The site on this target, an FGGY carbohydrate kinase N-terminal domain-containing protein from Diptera, posed a mixed chemical problem. A helical surface of leucine, isoleucine and valine, interrupted by charged residues, lay beside a β-strand whose backbone offered hydrogen bonds. A minibinder of 65 residues had to cover the nonpolar patches while satisfying the polar groups around them. All structures and binding outcomes described here were computed, and none was measured.

Target sequence: MQSANETYLGLDLSTQKLKAVLLNANLENVAHAEVKFDSDLPEFRTTGGVNAGTAKNEYYVQPVMWIKALDMVLDRIVVQGADLSTVVALSGSAQQHGSLYWS

Starting binder: MYIRAEADEEKGTATLIIYKDGEELKVTIDLSELDKPKEIEKENKTGKNKLRGVISKNSFFFLIS

This is the structural model for those sequences.
Amino acid sequence: MQSANETYLGLDLSTQKLKAVLLNANLENVAHAEVKFDSDLPEFRTTGGVNAGTAKNEYYVQPVMWIKALDMVLDRIVVQGADLSTVVALSGSAQQHGSLYWS
Amino acid sequence: MYIRAEADEEKGTATLIIYKDGEELKVTIDLSELDKPKEIEKENKTGKNKLRGVISKNSFFFLIS
């Protein structure tokens, strides 16, 4: 499956947003999109991408928000005109702050 | 091909849905089981489309073939 037209979809989950990038075989960015949690998913009522916990200095994230963000960013990159038919790999990574937890 | 993701908040699951070659491939992942890496392998009914890889709390890597 080694073809010059194969593409790779990378996902970067940060505290405040989910970012998607479509890379060609030369690792060049051929499409990208992002979803900002506070503004694009206001139903979760986050500030800085998190919700306040019950104790002081405790914060949490609802994992369902991340999944909805994933679906939204996949839609946005396709709306940009990306052709996912050549995608052979989908990968992602997440960075979390030390006092963050999920419910 | 297109890819969707759905969440089931009550079950605590996420479902990745891949539509390729007129067929659907669904993988459901229990988000509570990601304390350690979980290997995933799923084929469609005809065996023409396959997803495999690994997922954990902090990362995932899937191959679509």

In the starting model, the binder's first strand lay against the target's helical surface from Val64 to Leu74, while its last strand paired with the target backbone at Val88, Leu90 and Gly92. Each variant was made from, and compared with, the best design so far. All replacements were in the binder.

## Variant 1

K57V, N58F and L63I were together predicted to be very harmful. Binder loop residue Lys57 had rested on target Trp102, and Asn58 had shared a backbone hydrogen bond with target Ala94; Leu63, in the last strand, had only grazed the target. The variant could not be placed reliably, leaving the cause unresolved.

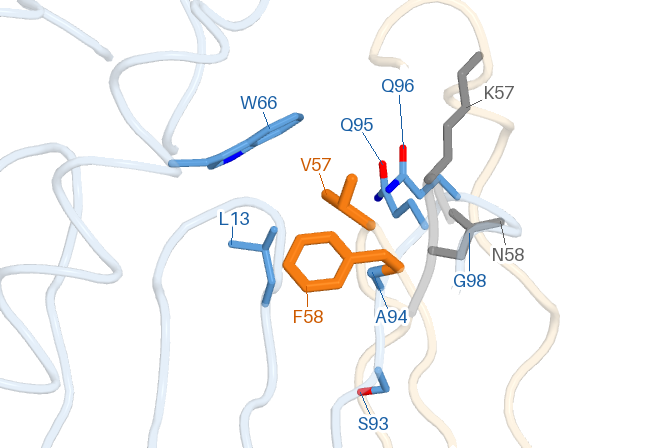
N58F and K57V near target Trp66, Ala94 and Gln96, with old side chains gray, new ones orange and target residues blue. Here and below, any dashes link polar atoms that lie close in one sampled model; a bond that most other predictions lack is treated as absent in the text.

## Variant 2

R4Y with K57A was computed to be strongly unfavorable. Tyrosine could not supply the charge for binder Arg4's salt bridge to target Asp71, and alanine lacked the reach of Lys57 toward target Trp102. Either loss may have mattered, but no dependable binding geometry emerged.

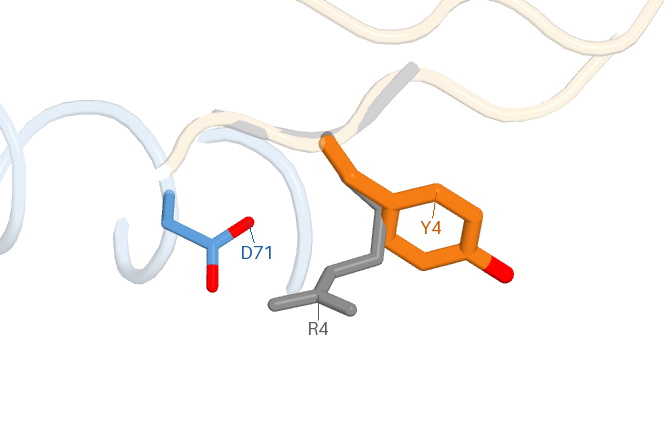
R4Y beside target Asp71, overlaid on the earlier pose.

## Variant 3

The predicted effect of E9K and F62A was sharply negative. Binder loop residue Glu9 had touched target Val64, and Phe62 had paired with target Leu90 through the backbone. Reversing a charge near target Lys68 and removing a ring from the pairing strand were both plausible costs, though the variant's position was uncertain.

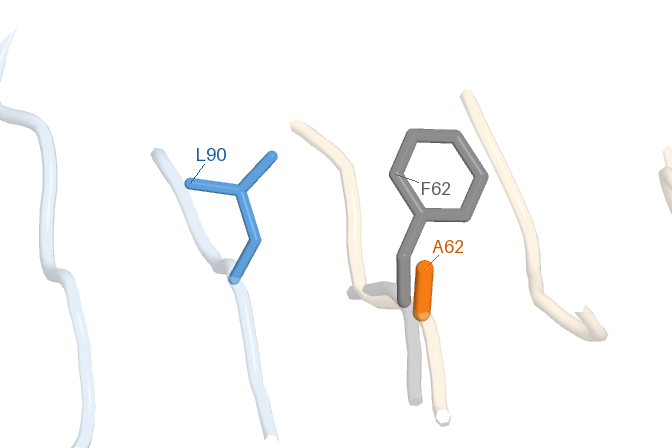
F62A beside target Leu90, overlaid on the earlier pose.

## Variant 4

With A5L and K57R, the binder was much less likely to bind, by the model. Its first-strand Ala5 had fitted against target Leu70 and Asp71, hydrogen-bonding to the latter through its backbone. Leu5 met target Ile67 instead, and Arg57 kept no lasting contact. The larger leucine may have held the strand away from the helix.

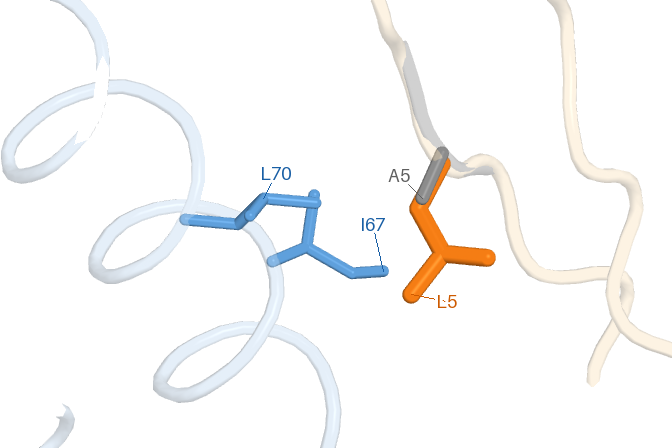
A5L near target Ile67 and Leu70, with the old binder overlaid on the new pose.

## Variant 5

K57R and I64A were predicted to be severely damaging, and no credible complex was obtained. Arginine preserved the charge of binder Lys57 but changed the shape offered to target Trp102. Binder Ile64 had paired with the backbone of target Val88, and alanine, which favors strands less, may have loosened that end.

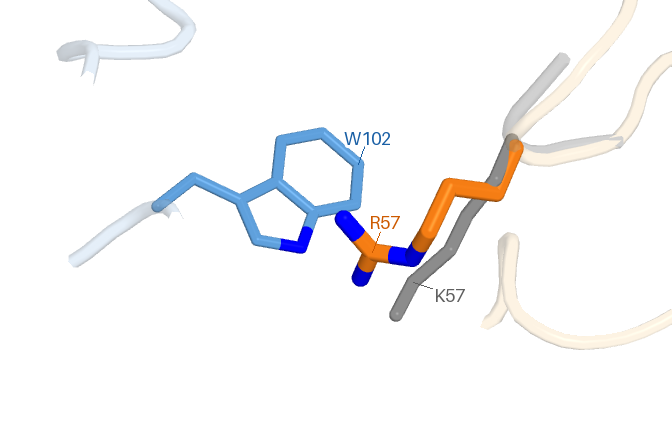
K57R beside target Trp102, overlaid on the earlier pose.

## Variant 6

For I3M with A14L, the predicted effect was strongly negative. Binder Ile3 had lain against target Leu74, and Ala14, in the second strand, against target Ile67. Both positions stayed nonpolar, which suggested a problem of shape or crowding, but the new arrangement was too uncertain to confirm this.

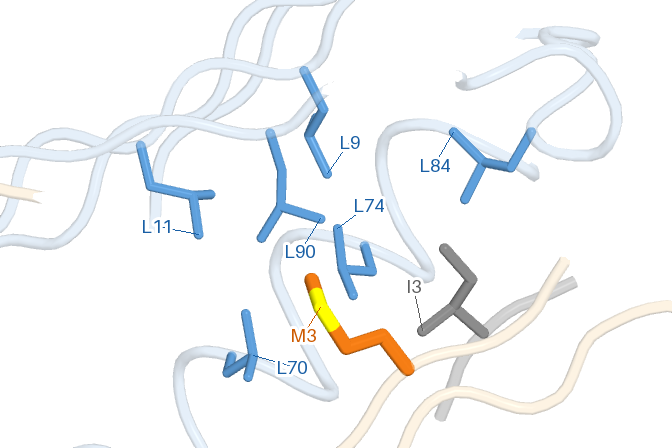
I3M among target Leu70, Leu74, Leu84 and Leu90.

## Variant 7

A5L and E6D were computed to be highly unfavorable, and the binder found no convincing placement. Its Glu6 had only brushed target Ile67, and aspartate retained the charge. Leucine again added bulk where binder Ala5 had approached target Leu70 and Asp71, making it the likelier, though unproven, cause.

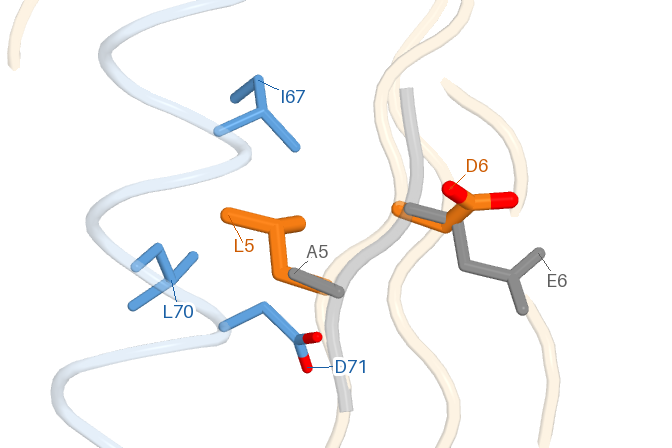
A5L and E6D near target Ile67, Leu70 and Asp71, overlaid on the earlier pose.

## Variant 8

I3F, A5H and A7L were predicted to be very damaging. All enlarged first-strand side chains facing the target helix, where binder Ile3 had met Leu74, Ala5 had met Leu70 and Asp71, and Ala7 had met Val64 and Ile67. Crowding was a reasonable inference, although the new contacts could not be established.

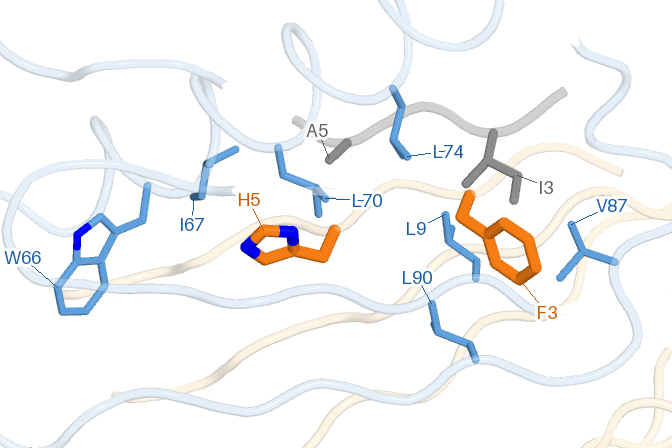
A5H and I3F near target Ile67, Leu70 and Leu74.

## Variant 9

I3M, R4E and F61M made the binder far less likely to bind, by the model. Glu4 put a negative charge where arginine had paired with target Asp71, inviting repulsion. The methionines replaced binder side chains that had covered target Leu74, Ala89 and Ser91. Without a trustworthy pose, these effects remained inseparable.

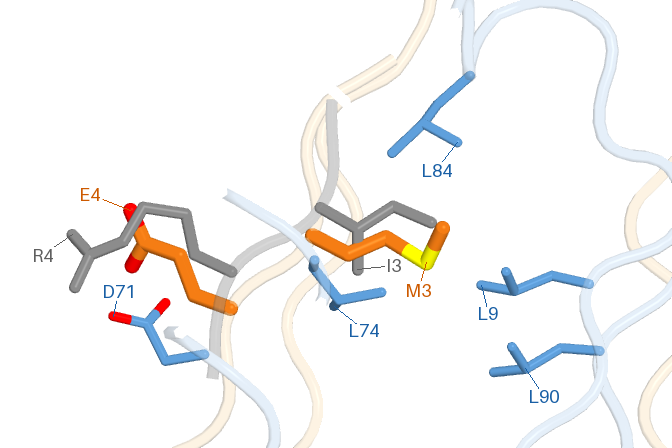
I3M and R4E near target Asp71, Leu74 and Leu84.

## Variant 10

R4Y, N58V and I64W were predicted to be markedly harmful, with no well-defined complex. Besides giving up the charge facing target Asp71, they altered the binder residues bonded to the backbone of target Ala94 and Val88. New side chains could have disturbed those bonds by changing the local conformation.

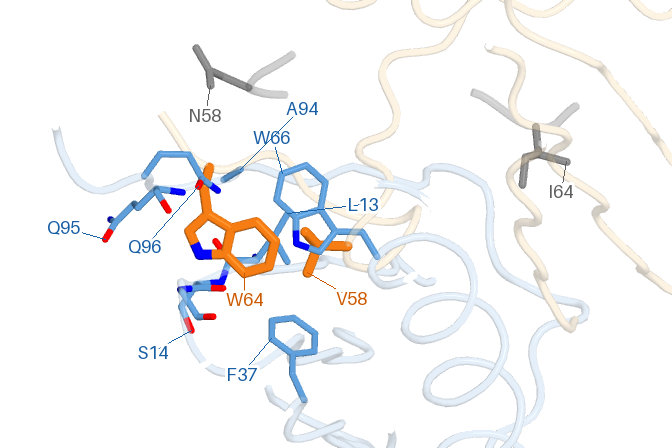
I64W and N58V, overlaid on the earlier pose, with target Trp66, Ala94 and Gln96 drawn.

## Variant 11

F60I with F62D had a large negative predicted effect. Binder Phe60 had spread across target Leu11, Leu90, Ser91 and Gly92, and Phe62 had paired with the Leu90 backbone. Isoleucine offered less surface and aspartate generally suits strands poorly, so either might explain why the binder could not be located with confidence.

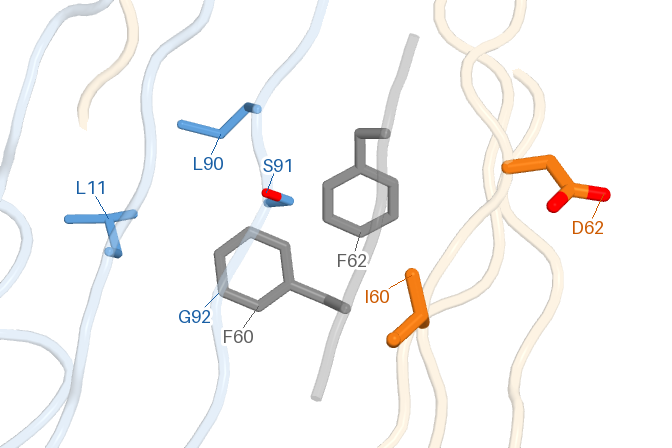
F60I and F62D near target Leu11, Leu90, Ser91 and Gly92, overlaid on the earlier pose.

## Variant 12

N58S and F60H were computed to be very unfavorable, and the modelled placement was unreliable. Histidine kept a ring at binder position 60, but a smaller, more polar one, probably less suited to target Leu11 and Leu90. Serine simultaneously altered the binder loop that had bonded to target Ala94.

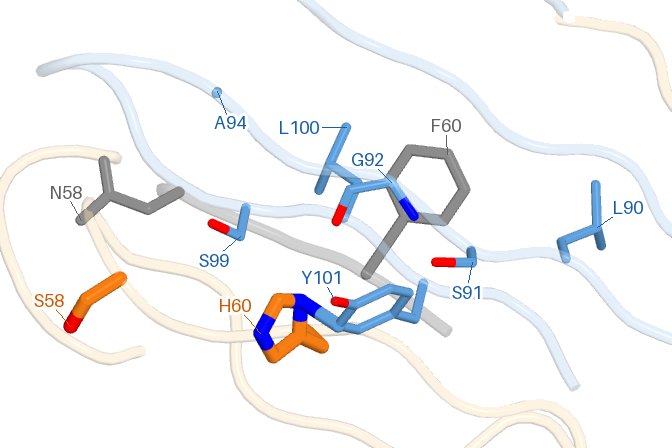
F60H and N58S near target Leu90, Gly92 and Ala94.

## Variant 13

G12M and S59G were predicted to be helpful, and both were carried forward. Binder Gly12, in the second strand, had made no persistent contact, whereas Met12 reached target Pro63. In the last strand, Ser59 had rested on target Ser93, which Gly59 only skimmed. Added nonpolar packing was a plausible source of the gain, though neither replacement was tested alone.

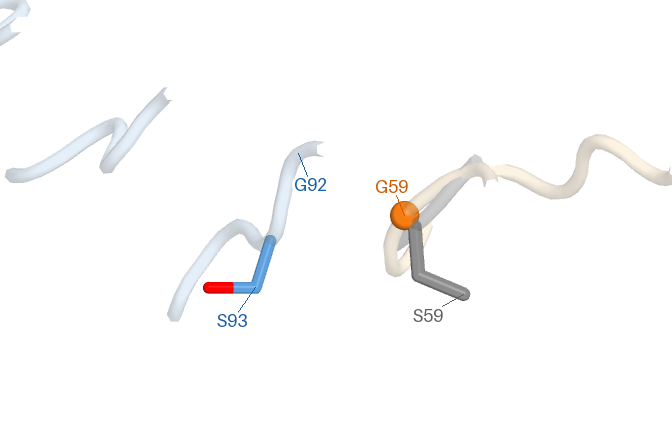
S59G beside target Gly92 and Ser93.

## Variant 14

M1R, A14G and S32N were predicted to be advantageous, giving a new best design so far. Binder Met1 had lain on target Leu84, Ser85 and Val87. Arg1 instead formed salt bridges with target Asp71 and Asp75, hydrogen-bonded to the Asp71 backbone and packed along Leu74 and Val78. Its long, positively tipped side chain appeared to suit this partly acidic, partly nonpolar helix.

Binder Tyr2 and Ile3 took over at target Leu84, while Arg4 lost its salt bridge and Phe61 its contact with target Ala89. Gly14 retained only slight contact with target Ile67, and binder position 32 stayed outside the interface.

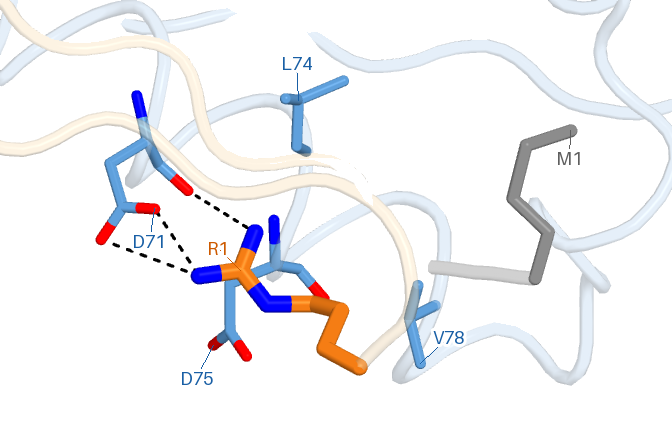
M1R among target Asp71, Leu74, Asp75 and Val78, with the old binder overlaid on the new pose.

## Variant 15

The predicted effect of F62Q and I64A was heavily negative. Binder Gln62 kept the backbone bond to target Leu90, but Ala64 lost isoleucine's packing on target Val87, Val88 and Leu90, along with its bond to Val88. Despite new contacts elsewhere, binder Asn58 also released target Ala94, and Phe60 left Leu90. Strand pairing therefore seemed to need side-chain support.

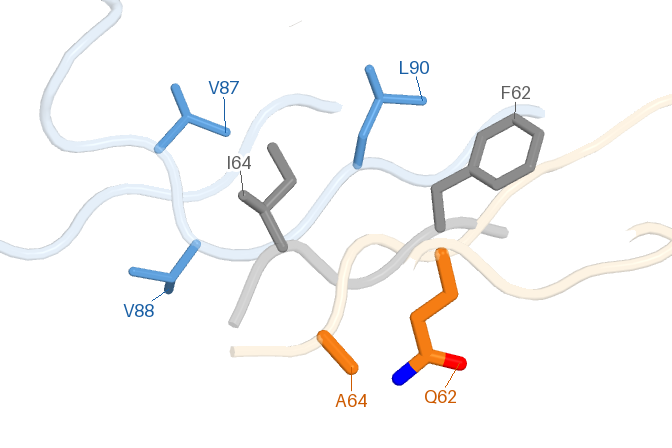
I64A and F62Q beside target Val87, Val88 and Leu90.

## Variant 16

G14W, L31V and G59S left the binder much less likely to bind, by the model. Its Trp14 reached target Ile67 and Ser59 regained target Ser93. However, binder loop residue Leu31 had covered target Pro63, Val64 and Ile67, and the shorter valine lost that patch. Binder Ala5 and Ala7 also lost some helix packing, perhaps because tryptophan wedged the surfaces apart.

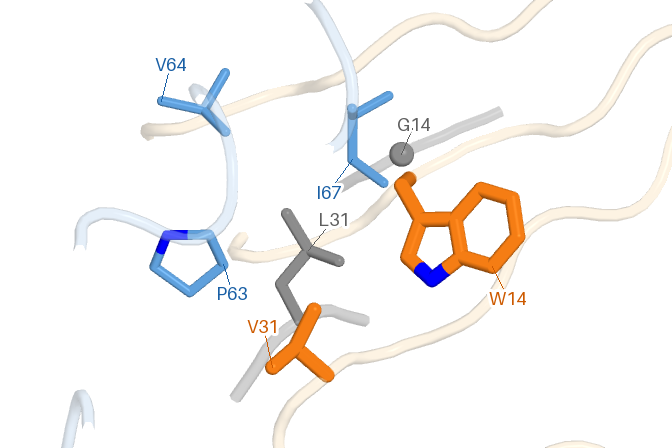
L31V and G14W near target Pro63, Val64 and Ile67.

## Variant 17

I17Y with N44T was computed to be favorable, and this variant became the best design so far. Neither binder position, in the second strand or farther along the chain, contacted the target steadily before or after. Binder Leu63 gained packing on target Ala89, but the contacts offered no clear explanation.

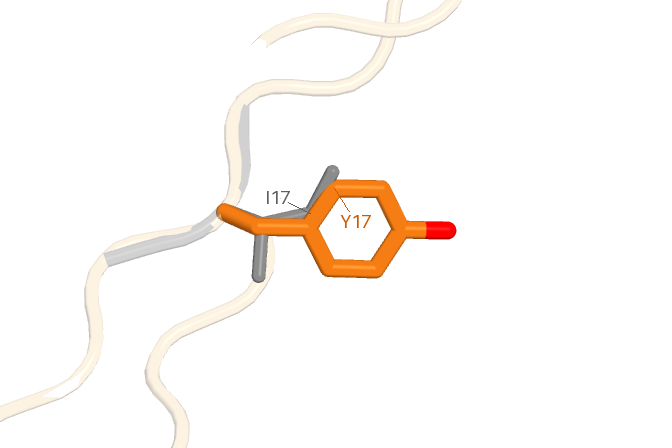
I17Y, with no target residue close enough to be drawn.

## Variant 18

A5H and N58L were predicted to be highly damaging, and no reliable complex emerged. Histidine put a ring where binder Ala5 had fitted against target Leu70 and Asp71, while leucine made the loop residue bonded to target Ala94 nonpolar. Crowding or a changed loop shape could have been responsible.

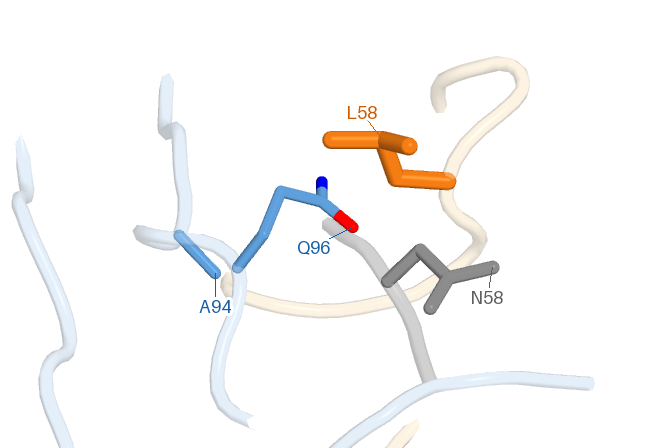
N58L near target Ala94 and Gln96.

## The final design and the site

Variant 17 was the best overall, carrying M1R, G12M, A14G, I17Y, S32N, N44T and S59G. It was predicted to bind far better than the starting design, with a confidently modelled interface.

Final binder: RYIRAEADEEKMTGTLYIYKDGEELKVTIDLNELDKPKEIEKETKTGKNKLRGVISKNGFFFLIS

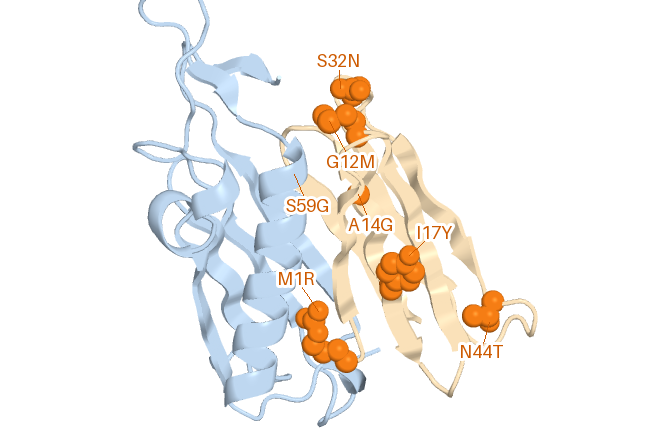
The whole final complex, with the target pale blue, the binder pale orange and side chains that differ from the start as orange spheres.

Because replacements always came in groups, preferences at single positions remained inferences. Along the target helix, the predictions favored arginine at binder position 1 for Asp71 and Asp75, isoleucine at 3 for Leu74 and Leu84, and small residues at 5, 7 and 14. Binder Met12 and Leu31 supplied longer nonpolar side chains near target Pro63, and Glu9 complemented target Lys68.

Along the target strand, the predictions favored backbone pairing through binder Asn58, Phe60, Phe62 and Ile64, with Phe60 and Ile64 covering the nonpolar surface around target Leu90, and Lys57 resting on target Trp102. They disfavored variants that added bulk at binder positions 5, 7 or 14, shortened Leu31, replaced Lys57 or Asn58, or put smaller or more polar residues at 60, 62 or 64.